Binder edits at a loop of a putative pre-16S rRNA nuclease

An isoleucine in a short loop between two strands marked the centre of the binding site on the target, a putative pre-16S rRNA nuclease from Gammaproteobacteria. The binder was an antibody Fv. All structures and outcomes described here came from computation, and no affinity was measured.

Target sequence: MSGTYLGFDYGDQRTGVAVGDDITGQARALTTIATGDWAALDRLLQQWRPAALIVGLPLDEDGNEQRITHAARAFAQDLRARQSAPVHEADERYSSRAADDVLRNARASGQMTRRVRKGDRDSHAAQVILAQWLGGA

Starting Fv: VH: EVQLVQSGAEVKKPGSSVKVSCKASGGTSNNYVISWVRQAPGQGLEWMGVILIITGNTNYAQKFQGRVTITADESTSTAYMELSSLRSEDTAVYYCARHELQRTFEIYWGQGTLVTVSS VL: NFMLTQPHSVSESPGKTVTISCTRSSGDIDSYRVQWYQQRPGSAPTTVIYENDKRPSGVPDRFSGSIDSSSNSASLTISGLKTEDEADYYCQSREVRKGKQVFGGGTKLTVL

Modelled complex:
């Protein structure tokens, strides 16, 4: 059945969060939380009750794993332990360039009228990750 | 049972905007979508866009991208469609449709709102 | 993008059975659920079938919906035709996960 999804762009300091659905086929940047702030994350899980969670894997240009990639996988396993919805890991190579394009387009279309802040790239990277996963079936 | 009541007919000049409302009575779930569909005189149904209430996410038909904005106010159970830069071709009856995503999965239609765009 | 193609019109006598087809041009008909709407002249549409073959409360069981994967089509079947069934009928589907909705062109049913 259709449902709501959360996407995550994991980082050492901050984790970007996006929300999407398979009814509109769209994702949007939602927020950025401090990495390791499980109270904030549990509130998001309670609020959105996602049908699945999507965690970006930050691979290098050649597709090799890095230390942050291993940390993102550990984050995905922590999510699996804390709730019952499936957790999918997604290759996010090129997502940073796509996130910059999404921010540029959001300002051009009026979806984002304020100036870009520190957390906006992280949450828009999460938006790109989630949007790609929704489109890839 | 859900009933949808739309705002009244409007007459508009080219270049202006119109905002049509769609208020629901009944319904026990916040898990639903509102679609906006129009029908020009003597024509079929044409999809304009959709909003999922719980996320606020929208998707618009390419034909209307940049001219249509769909919003909702959950506290009043009311959805809105605003169409800008009106042309005579936008003369149509505008319908809202509510698709329940929980329990029944039924689809309910508003009564329609005639928007006439004339110079 | 895909299209849903319906016959422009169909007619049949009271008491008989009519079937209205809805053929999908690309992608599989069963990739998302099909709805059917009835619109009497001067009135808003109402739903007669949702999720391929389910009837809303108040819709008589002489209305039925089906999917045929081999012809890539959906069908609305109305048995025991009554003059009150005279209306325009639209099928509707969408793309999986992409949110785009598509209506068929509509079929005018005449009950003679």
């Amino acid at each position: 059945m259709s449902g709501t999804y959360l996407g995550f762009d994991y980082g050492d300091q901050r984790t970007g969060v996006a929300v999407g659905d398979d009814i509109t086929g769209q994702a949007r940047a939602l927020t950025t939380i401090a990495t390791g702030d499980w109270a904030a994350l549990d509130r998001l899980l309670q609020q959105w009750r996602p049908a699945a969670l999507i965690v970006g894997l930050p691979l290098d240009e050649d597709g090799n794993e890095q230390r942050i990639t291993h940390a993102a996988r550990a984050f995905a396993q922590d999510l699996r332990a804390r709730q019952s919805a499936p957790v999918h890991e997604a290759d996010e190579r090129y997502s940073s360039r796509a996130a910059d394009d999404v921010l540029r387009n959001a300002r051009a279309s009026g979806q984002m009228t304020r100036r870009v802040r520190k957390g906006d790239r992280d949450s828009h990277a999460a938006q790109v990750i989630l949007a790609q996963w929704l489109g890839g079936a | 049972e859900v009933q949808l009541v739309q705002s009244g007919a409007e007459v508009k000049k080219p270049g202006s905007s119109v905002k049509v409302s769609c208020k629901a009575s009944g319904g026990t779930s916040n898990n639903y979508v509102i679609s906006w569909v129009r029908q020009a005189p003597g024509q079929g149904l044409e999809w304009m866009g959709v909003i999922l209430i719980i996320t606020g996410n929208t998707n618009y038909a390419q034909k209307f991208q940049g001219r249509v904005t769909i919003t909702a106010d959950e506290s009043t159970s009311t959805a809105y469609m605003e169409l800008s830069s009106l042309r005579s071709e936008d003369t149509a009856v505008y319908y809202c449709a509510r698709h329940e995503l929980q329990r029944t999965f039924e689809i309910y239609w508003g009564q329609g709102t005639l928007v006439t765009v004339s110079s | 993008n895909f299209m849903l193609t319906q016959p422009h019109s169909v007619s049949e006598s009271p008491g008989k059975t009519v079937t209205i087809s809805c053929t999908r041009s690309s992608g599989d008909i069963d990739s998302y659920r099909v709805q059917w709407y009835q619109q009497r002249p001067g009135s808003a549409p109402t739903t007669v079938i949702y999720e391929n073959d389910k009837r809303p409360s108040g819709v008589p069981d002489r209305f039925s919906g089906s999917i045929d994967s081999s012809s890539n089509s959906a069908s609305l079947t109305i048995s025991g035709l009554k003059t009150e069934d005279e209306a325009d009928y639209y099928c509707q589907s969408r793309e999986v996960r992409k949110g785009k909705q598509v209506f068929g062109g509509g079929t005018k049913l005449t009950v003679l």

Numbering is sequential along each chain and follows no antibody scheme. Binder residues are marked VH or VL, and unmarked residues belong to the target.

In the starting model, VH Val33 lay against the loop isoleucine, Ile23. CDR-H2 covered nearby Asp21, Thr24, Gln26 and Arg28, while VL Arg97 reached Asp22 and the target's C-terminal end around Trp133. Each design was made from, and compared with, the best sequence so far, termed the parent sequence.

Design 1. VH Leu101Tyr replaced a CDR-H3 leucine that rested on Ile23. Our model estimated that the edit boosted binding, and it was carried forward. The tyrosine kept the Ile23 contact and extended to Gly3, forming a hydrogen bond with its backbone, although VH Asn57 lost touch with Arg28. The larger side chain probably helped by bridging the loop and the target's N-terminus.

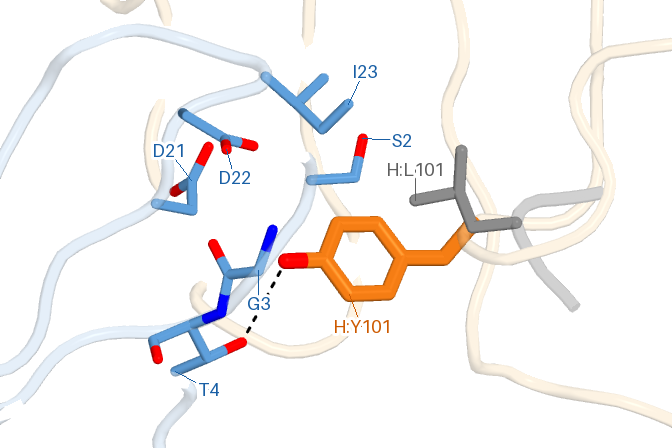
VH Leu101Tyr, with the old side chain in gray, the new one in orange and target residues, including Gly3 and Ile23, in blue. In every panel, a dashed line is a polar contact in that particular model; the text goes by what most predictions agree on, which may be fewer bonds.

Design 2. VH Asn59Ser was combined with VL Gly99Tyr. The asparagine had contacted Thr24 and hydrogen-bonded to its backbone, and the glycine, in CDR-L3, had grazed Ile23, Thr24 and Gly25. Due to these edits, the predicted interaction was severely undermined. The Fv could not be placed reliably on the target. Serine may have been too short for the hydrogen bond, or tyrosine may have fitted poorly beside the loop.

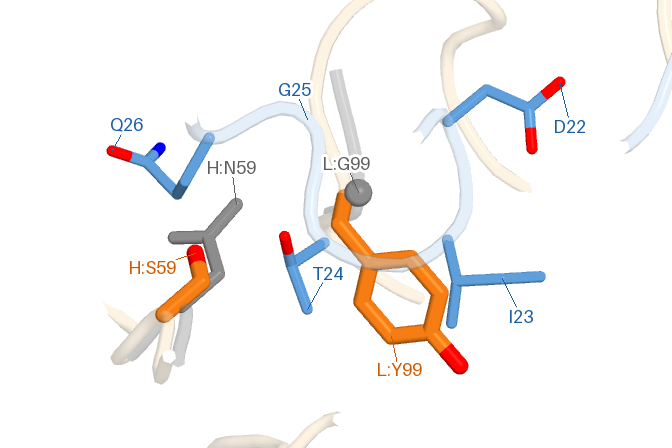
VL Gly99Tyr and VH Asn59Ser, overlaid on the parent pose beside target residues Asp22 to Gln26.

Design 3. VH Val50Leu enlarged a CDR-H2 residue touching Thr24, and VL Arg94Gly removed a CDR-L3 side chain that lay against Ile23 and hydrogen-bonded to the backbones of Asp22 and Ile23. The pair yielded a binder predicted to grip the target less firmly than the parent sequence. No dependable binding geometry emerged. Loss of the arginine's bonds was a plausible cause, but crowding by the leucine could not be excluded.

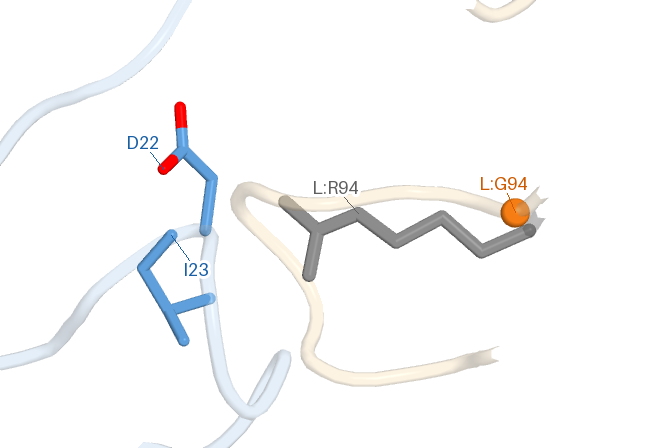
VL Arg94Gly, overlaid on the parent pose beside target Asp22 and Ile23.

Design 4. VL Gly99Gln alone added a side chain where glycine had skimmed Ile23, Thr24 and Gly25. The variant was expected to bind far less tightly than the parent sequence. Its placement was too uncertain for contacts to explain the loss. Glycine adopts backbone angles that other residues disfavor, so glutamine may have reshaped CDR-L3 without offering anything in return.

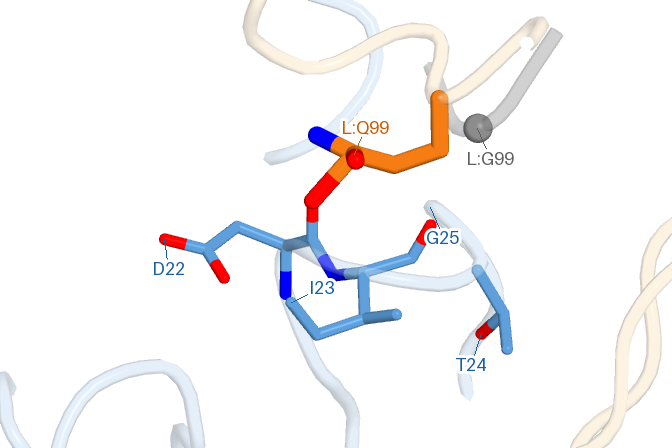
VL Gly99Gln beside target Asp22, Ile23, Thr24 and Gly25.

Design 5. VH Tyr101Pro removed the tyrosine spanning Gly3 and Ile23, and VL Gly99Arg replaced the same loop-facing glycine. Set against the parent sequence, the variant was computed to be a roughly equivalent binder, and it was not retained. Proline touched only Ile23, whereas arginine lay along Asp22 to Gly25 and hydrogen-bonded to the backbones of Asp22 and Leu134. VH Val50 lost its contact with Thr24, and VL Arg97 no longer rested against Asp22 or Trp133. The new arginine's contacts may have offset these losses, and its accommodation suggested that size alone did not govern VL position 99.

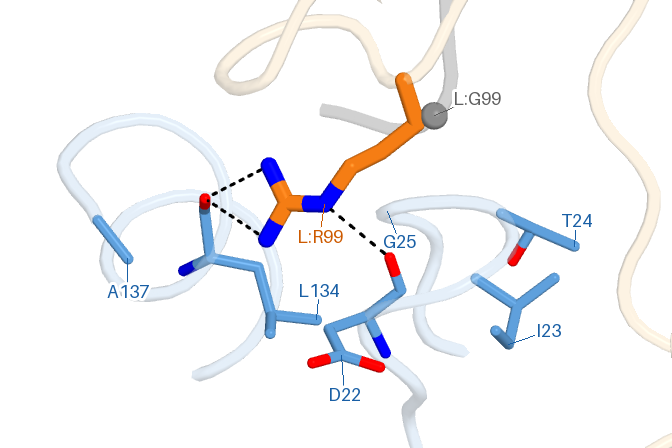
VL Gly99Arg with target Asp22 to Gly25, Leu134 and Ala137.

Design 6. VH Leu52Phe changed a CDR-H2 leucine that contacted Asp21 and Ile23. With this edit in place, the binder approximately matched the parent sequence in predicted binding, and leucine was kept. Phenylalanine met the same residues, suggesting that the ring fitted but found nothing further to engage.

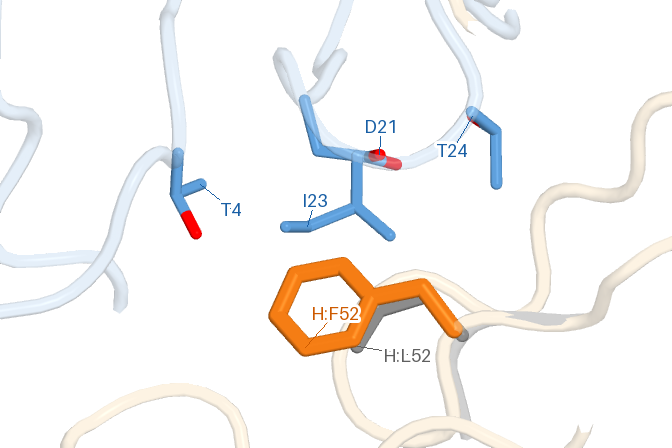
VH Leu52Phe with target Thr4, Asp21, Ile23 and Thr24.

Design 7. VH Ile54Met and VH Asn57Tyr both altered CDR-H2. The isoleucine had only brushed Trp48, while the asparagine had contacted Thr24 and Gln26 and hydrogen-bonded to Asp21 and the Gln26 backbone. Our model estimated that the pair greatly diminished binding. It gave no trustworthy arrangement of the complex. A rigid tyrosine ring may have been too bulky against the target strands, although the methionine could also have contributed.

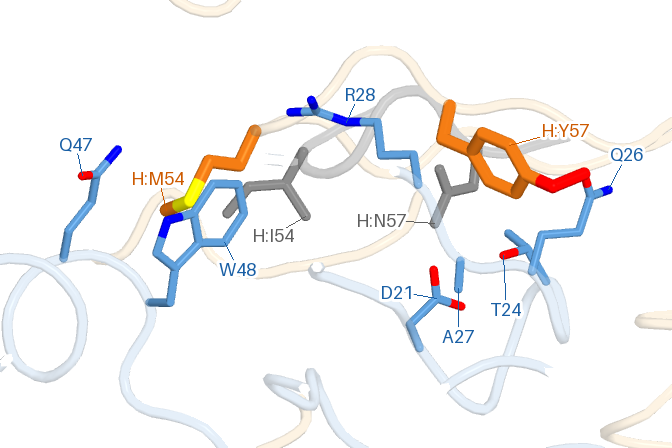
VH Asn57Tyr and VH Ile54Met with target residues including Asp21, Gln26, Arg28 and Trp48.

Design 8. VH Asn59Arg replaced the asparagine bonded to the Thr24 backbone, and VH Tyr101Met replaced the tyrosine contacting Gly3 and Ile23. Due to these edits, the modelled interaction was greatly weakened. The new contacts could not be assigned with confidence. Both old side chains had formed hydrogen bonds to the target backbone, and disruption of either site might have been responsible.

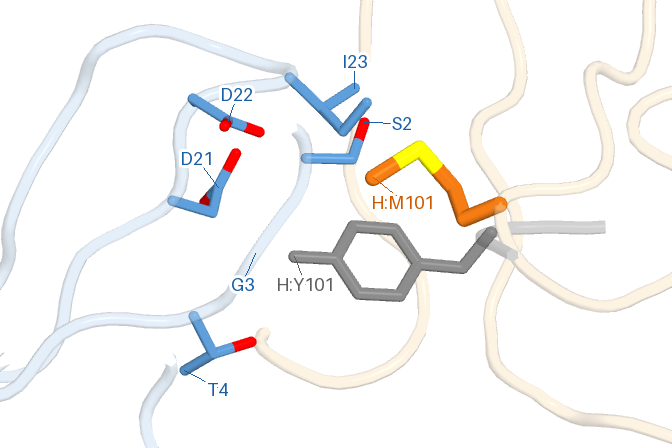
VH Tyr101Met, overlaid on the parent pose near target Ser2 to Thr4 and Asp21 to Ile23.

Design 9. VH Asn31Asp changed a CDR-H1 residue with no persistent target contact, and VH Asn57Leu replaced the asparagine bonded to Asp21 and the Gln26 backbone. The edits yielded a binder predicted to grip the target far more firmly than the parent sequence, and both were carried forward. Leucine gave up the hydrogen bonds but kept Thr24 and Gln26 and added Gly20, Ala27 and Arg28, while VL Lys98 lost contact with Gly135. Broader nonpolar coverage of the strands, without the cost of burying an amide, was the likeliest explanation. An indirect effect of the new aspartate remained possible, because neither edit was made alone.

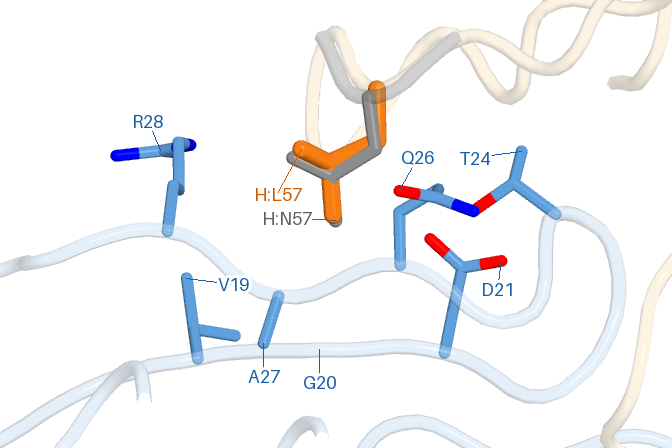
VH Asn57Leu with target residues including Gly20, Thr24, Gln26, Ala27 and Arg28.

Design 10. VH Thr55Leu was paired with VH His99Arg. The CDR-H2 threonine had lain against Asp21 and hydrogen-bonded to it, while its own backbone bonded to Arg28. The CDR-H3 histidine had made no lasting target contact. The variant was expected to bind much less tightly than the parent sequence. Its position on the target was unresolved. Leucine lacks a hydroxyl to offer the Asp21 carboxylate, which was a possible cause, although this design did not separate the edits.

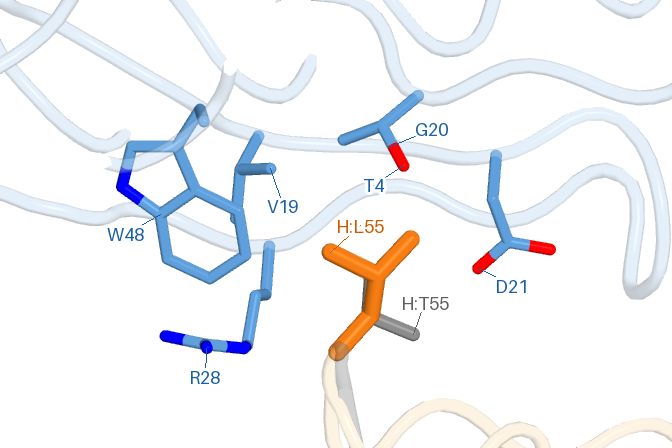
VH Thr55Leu, overlaid on the parent pose near target Val19, Asp21, Arg28 and Trp48.

Design 11. VH Leu52Val shortened the residue lying on Asp21 and Ile23, and VH Thr55Leu again replaced the threonine bonded to Asp21. Set against the parent sequence, the variant was a weaker binder in the prediction. Valine touched Ile23 and Thr24. The new leucine contacted Val19, Asp21 and Trp48 and kept the backbone bond to Arg28, but made no hydrogen bond to Asp21. CDR-H3 also rearranged its contacts around the target's N-terminus. The added nonpolar contacts apparently did not make up for the lost bond.

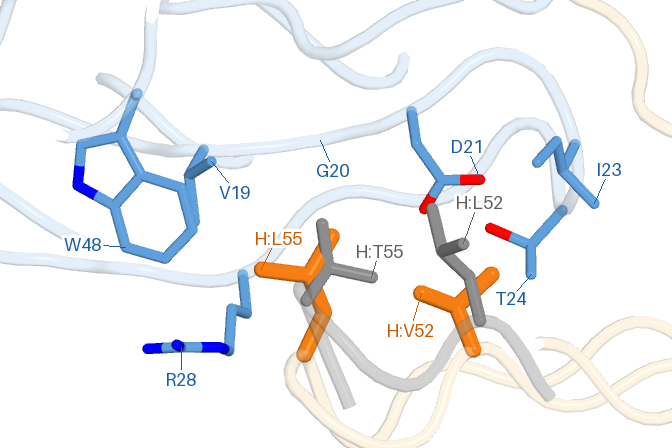
VH Thr55Leu and VH Leu52Val with target residues including Val19, Asp21, Ile23, Thr24 and Trp48.

Design 12. VH His99Arg was made alone, at a position without a consistent target contact. With this edit in place, the binder was predicted to perform about as well as the parent sequence, which was kept. Arginine merely grazed Ile23. This neutral result pointed to VH Thr55Leu as the more probable source of the loss in design 10.

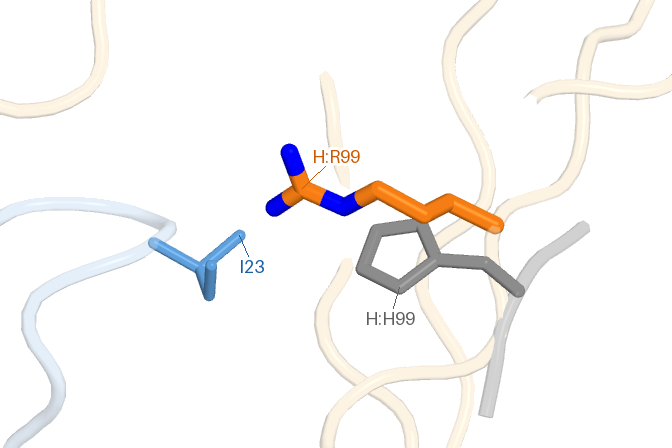
VH His99Arg beside target Ile23.

Design 13. VH Ile54Pro changed a CDR-H2 residue in faint contact with Arg28 and Trp48. Our model estimated that the edit sharply diminished binding. No reliable complex was obtained, and such slight contacts hardly accounted for the size of the loss. Proline restricts the backbone and removes an amide hydrogen, so it may have distorted the turn that positioned VH Thr55.

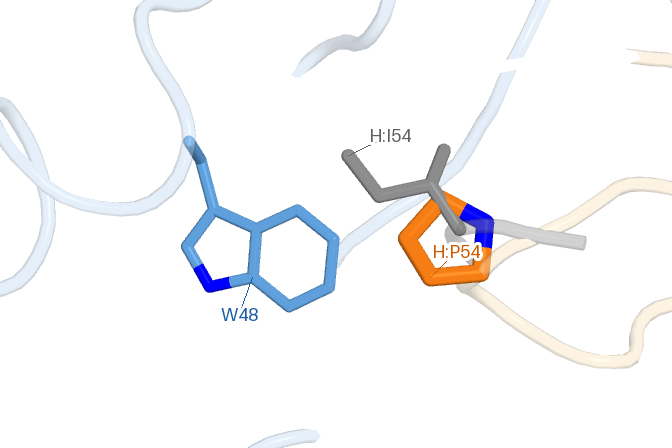
VH Ile54Pro, overlaid on the parent pose beside target Trp48.

Design 14. VH Thr58Ile altered a CDR-H2 residue at the fringe of Thr24 and Gln26. The accompanying VH Tyr101Phe removed the hydroxyl from a tyrosine that by then contacted Ser2, Gly3 and Ile23 and hydrogen-bonded to Gly3 and Thr4. Due to these edits, the predicted interaction was reinforced, and both were carried forward. Isoleucine remained peripheral, phenylalanine lay against Ser2, Gly3, Thr4 and Ile23 without hydrogen bonds, and VL Lys98 regained Gly135. The ring thus seemed to matter more than the hydroxyl, although the gain could not be assigned to either edit.

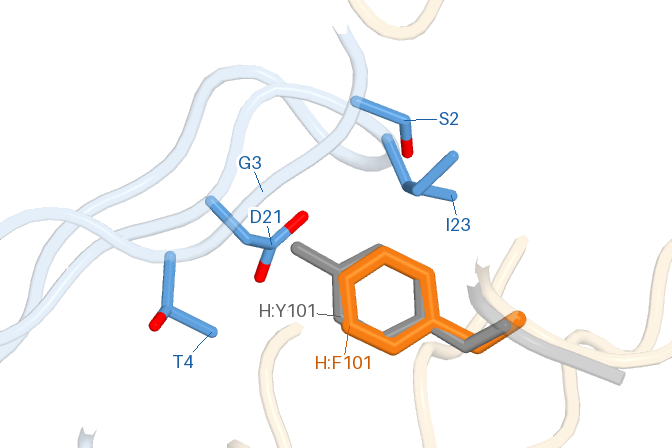
VH Tyr101Phe with target Ser2, Gly3, Thr4, Asp21 and Ile23.

Design 15. VH Leu52Ile changed the leucine on Asp21 and Ile23, and VH Thr55Arg replaced the threonine bonded to Asp21 and Arg28. The pair yielded a binder computed to hold the target far less firmly than the parent sequence. Isoleucine touched Ile23 and Thr24, while arginine bonded to Thr4 and leaned on Trp48. VH Phe101 lost Thr4, and VL Arg97 lost Asp22. Despite its positive charge, the new arginine did not pair with Asp21. Both edited positions had let go of that aspartate, which, with the missing Arg28 bond, probably explained the decline.

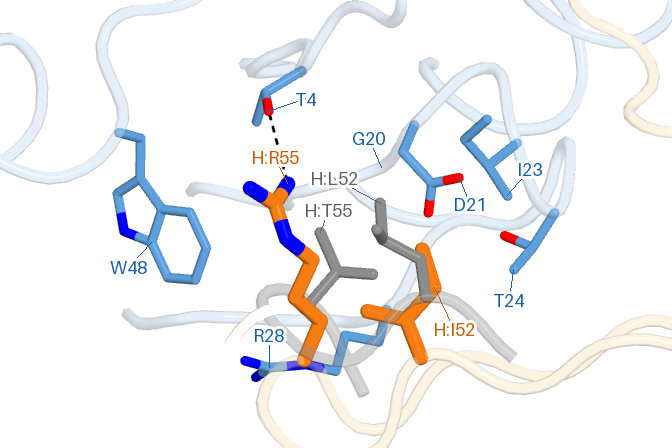
VH Thr55Arg and VH Leu52Ile with target residues including Thr4, Asp21, Ile23, Arg28 and Trp48.

Design 16. VH Thr55Leu was made alone, replacing the threonine that engaged Asp21 through its side chain and Arg28 through its backbone. The variant was expected to bind far less tightly than the parent sequence. Leucine kept the Arg28 bond and reached Val19 and Trp48 but left Asp21. VH Phe101 gained Asp21 and lost Ser2, VH Gln102 lost its bond to Ser2, and VH Leu52 lost Ile23. The isolated edit suggested that the small, hydrogen-bonding threonine both satisfied Asp21 and helped seat the surrounding interface.

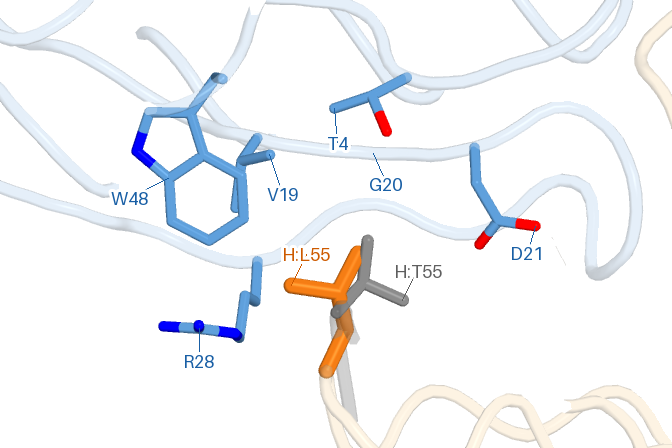
VH Thr55Leu with target residues including Val19, Asp21, Arg28 and Trp48.

The best sequence overall was design 14, which had a confidently modelled interface and was predicted to bind far better than the starting Fv. Its net edits were VH Asn31Asp, VH Asn57Leu, VH Thr58Ile and VH Leu101Phe.

Final Fv: VH: EVQLVQSGAEVKKPGSSVKVSCKASGGTSNDYVISWVRQAPGQGLEWMGVILIITGLINYAQKFQGRVTITADESTSTAYMELSSLRSEDTAVYYCARHEFQRTFEIYWGQGTLVTVSS VL: NFMLTQPHSVSESPGKTVTISCTRSSGDIDSYRVQWYQQRPGSAPTTVIYENDKRPSGVPDRFSGSIDSSSNSASLTISGLKTEDEADYYCQSREVRKGKQVFGGGTKLTVL

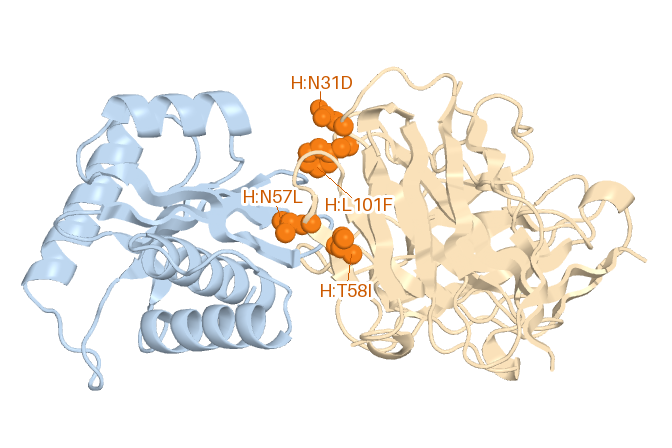
The final complex, with the target in pale blue, the binder in pale orange and side chains that differ from the start as orange spheres.

Taken together, the predictions favored a binder that surrounded the Ile23 loop with nonpolar side chains while preserving selected hydrogen bonds. They favored an aromatic ring at VH position 101, between Ile23 and the target's N-terminus, and threonine at VH position 55, bonded to Asp21. Leucine at VH position 57, spread across Gly20, Thr24 and Gln26 to Arg28, accompanied the largest gain. VH Val33, VH Val50 and VH Leu52 completed the nonpolar cover, with phenylalanine tolerated at the last of these. VH Asn59, VL Arg94 and VL Gly99 held the loop backbone, and VL Arg97 linked the loop to the C-terminal helix.

The predictions disfavored leucine at VH position 55, proline at VH position 54 and glutamine at VL position 99. On the weaker evidence of paired edits, they also disfavored arginine at VH position 55, tyrosine at VH position 57 or VL position 99, and replacement of VH Asn59 or VL Arg94. Hydrogen bonds appeared dispensable at VH positions 57 and 101, where a nonpolar side chain could cover the same patch more broadly, but not at VH position 55, where the predictions favored a small polar partner for Asp21.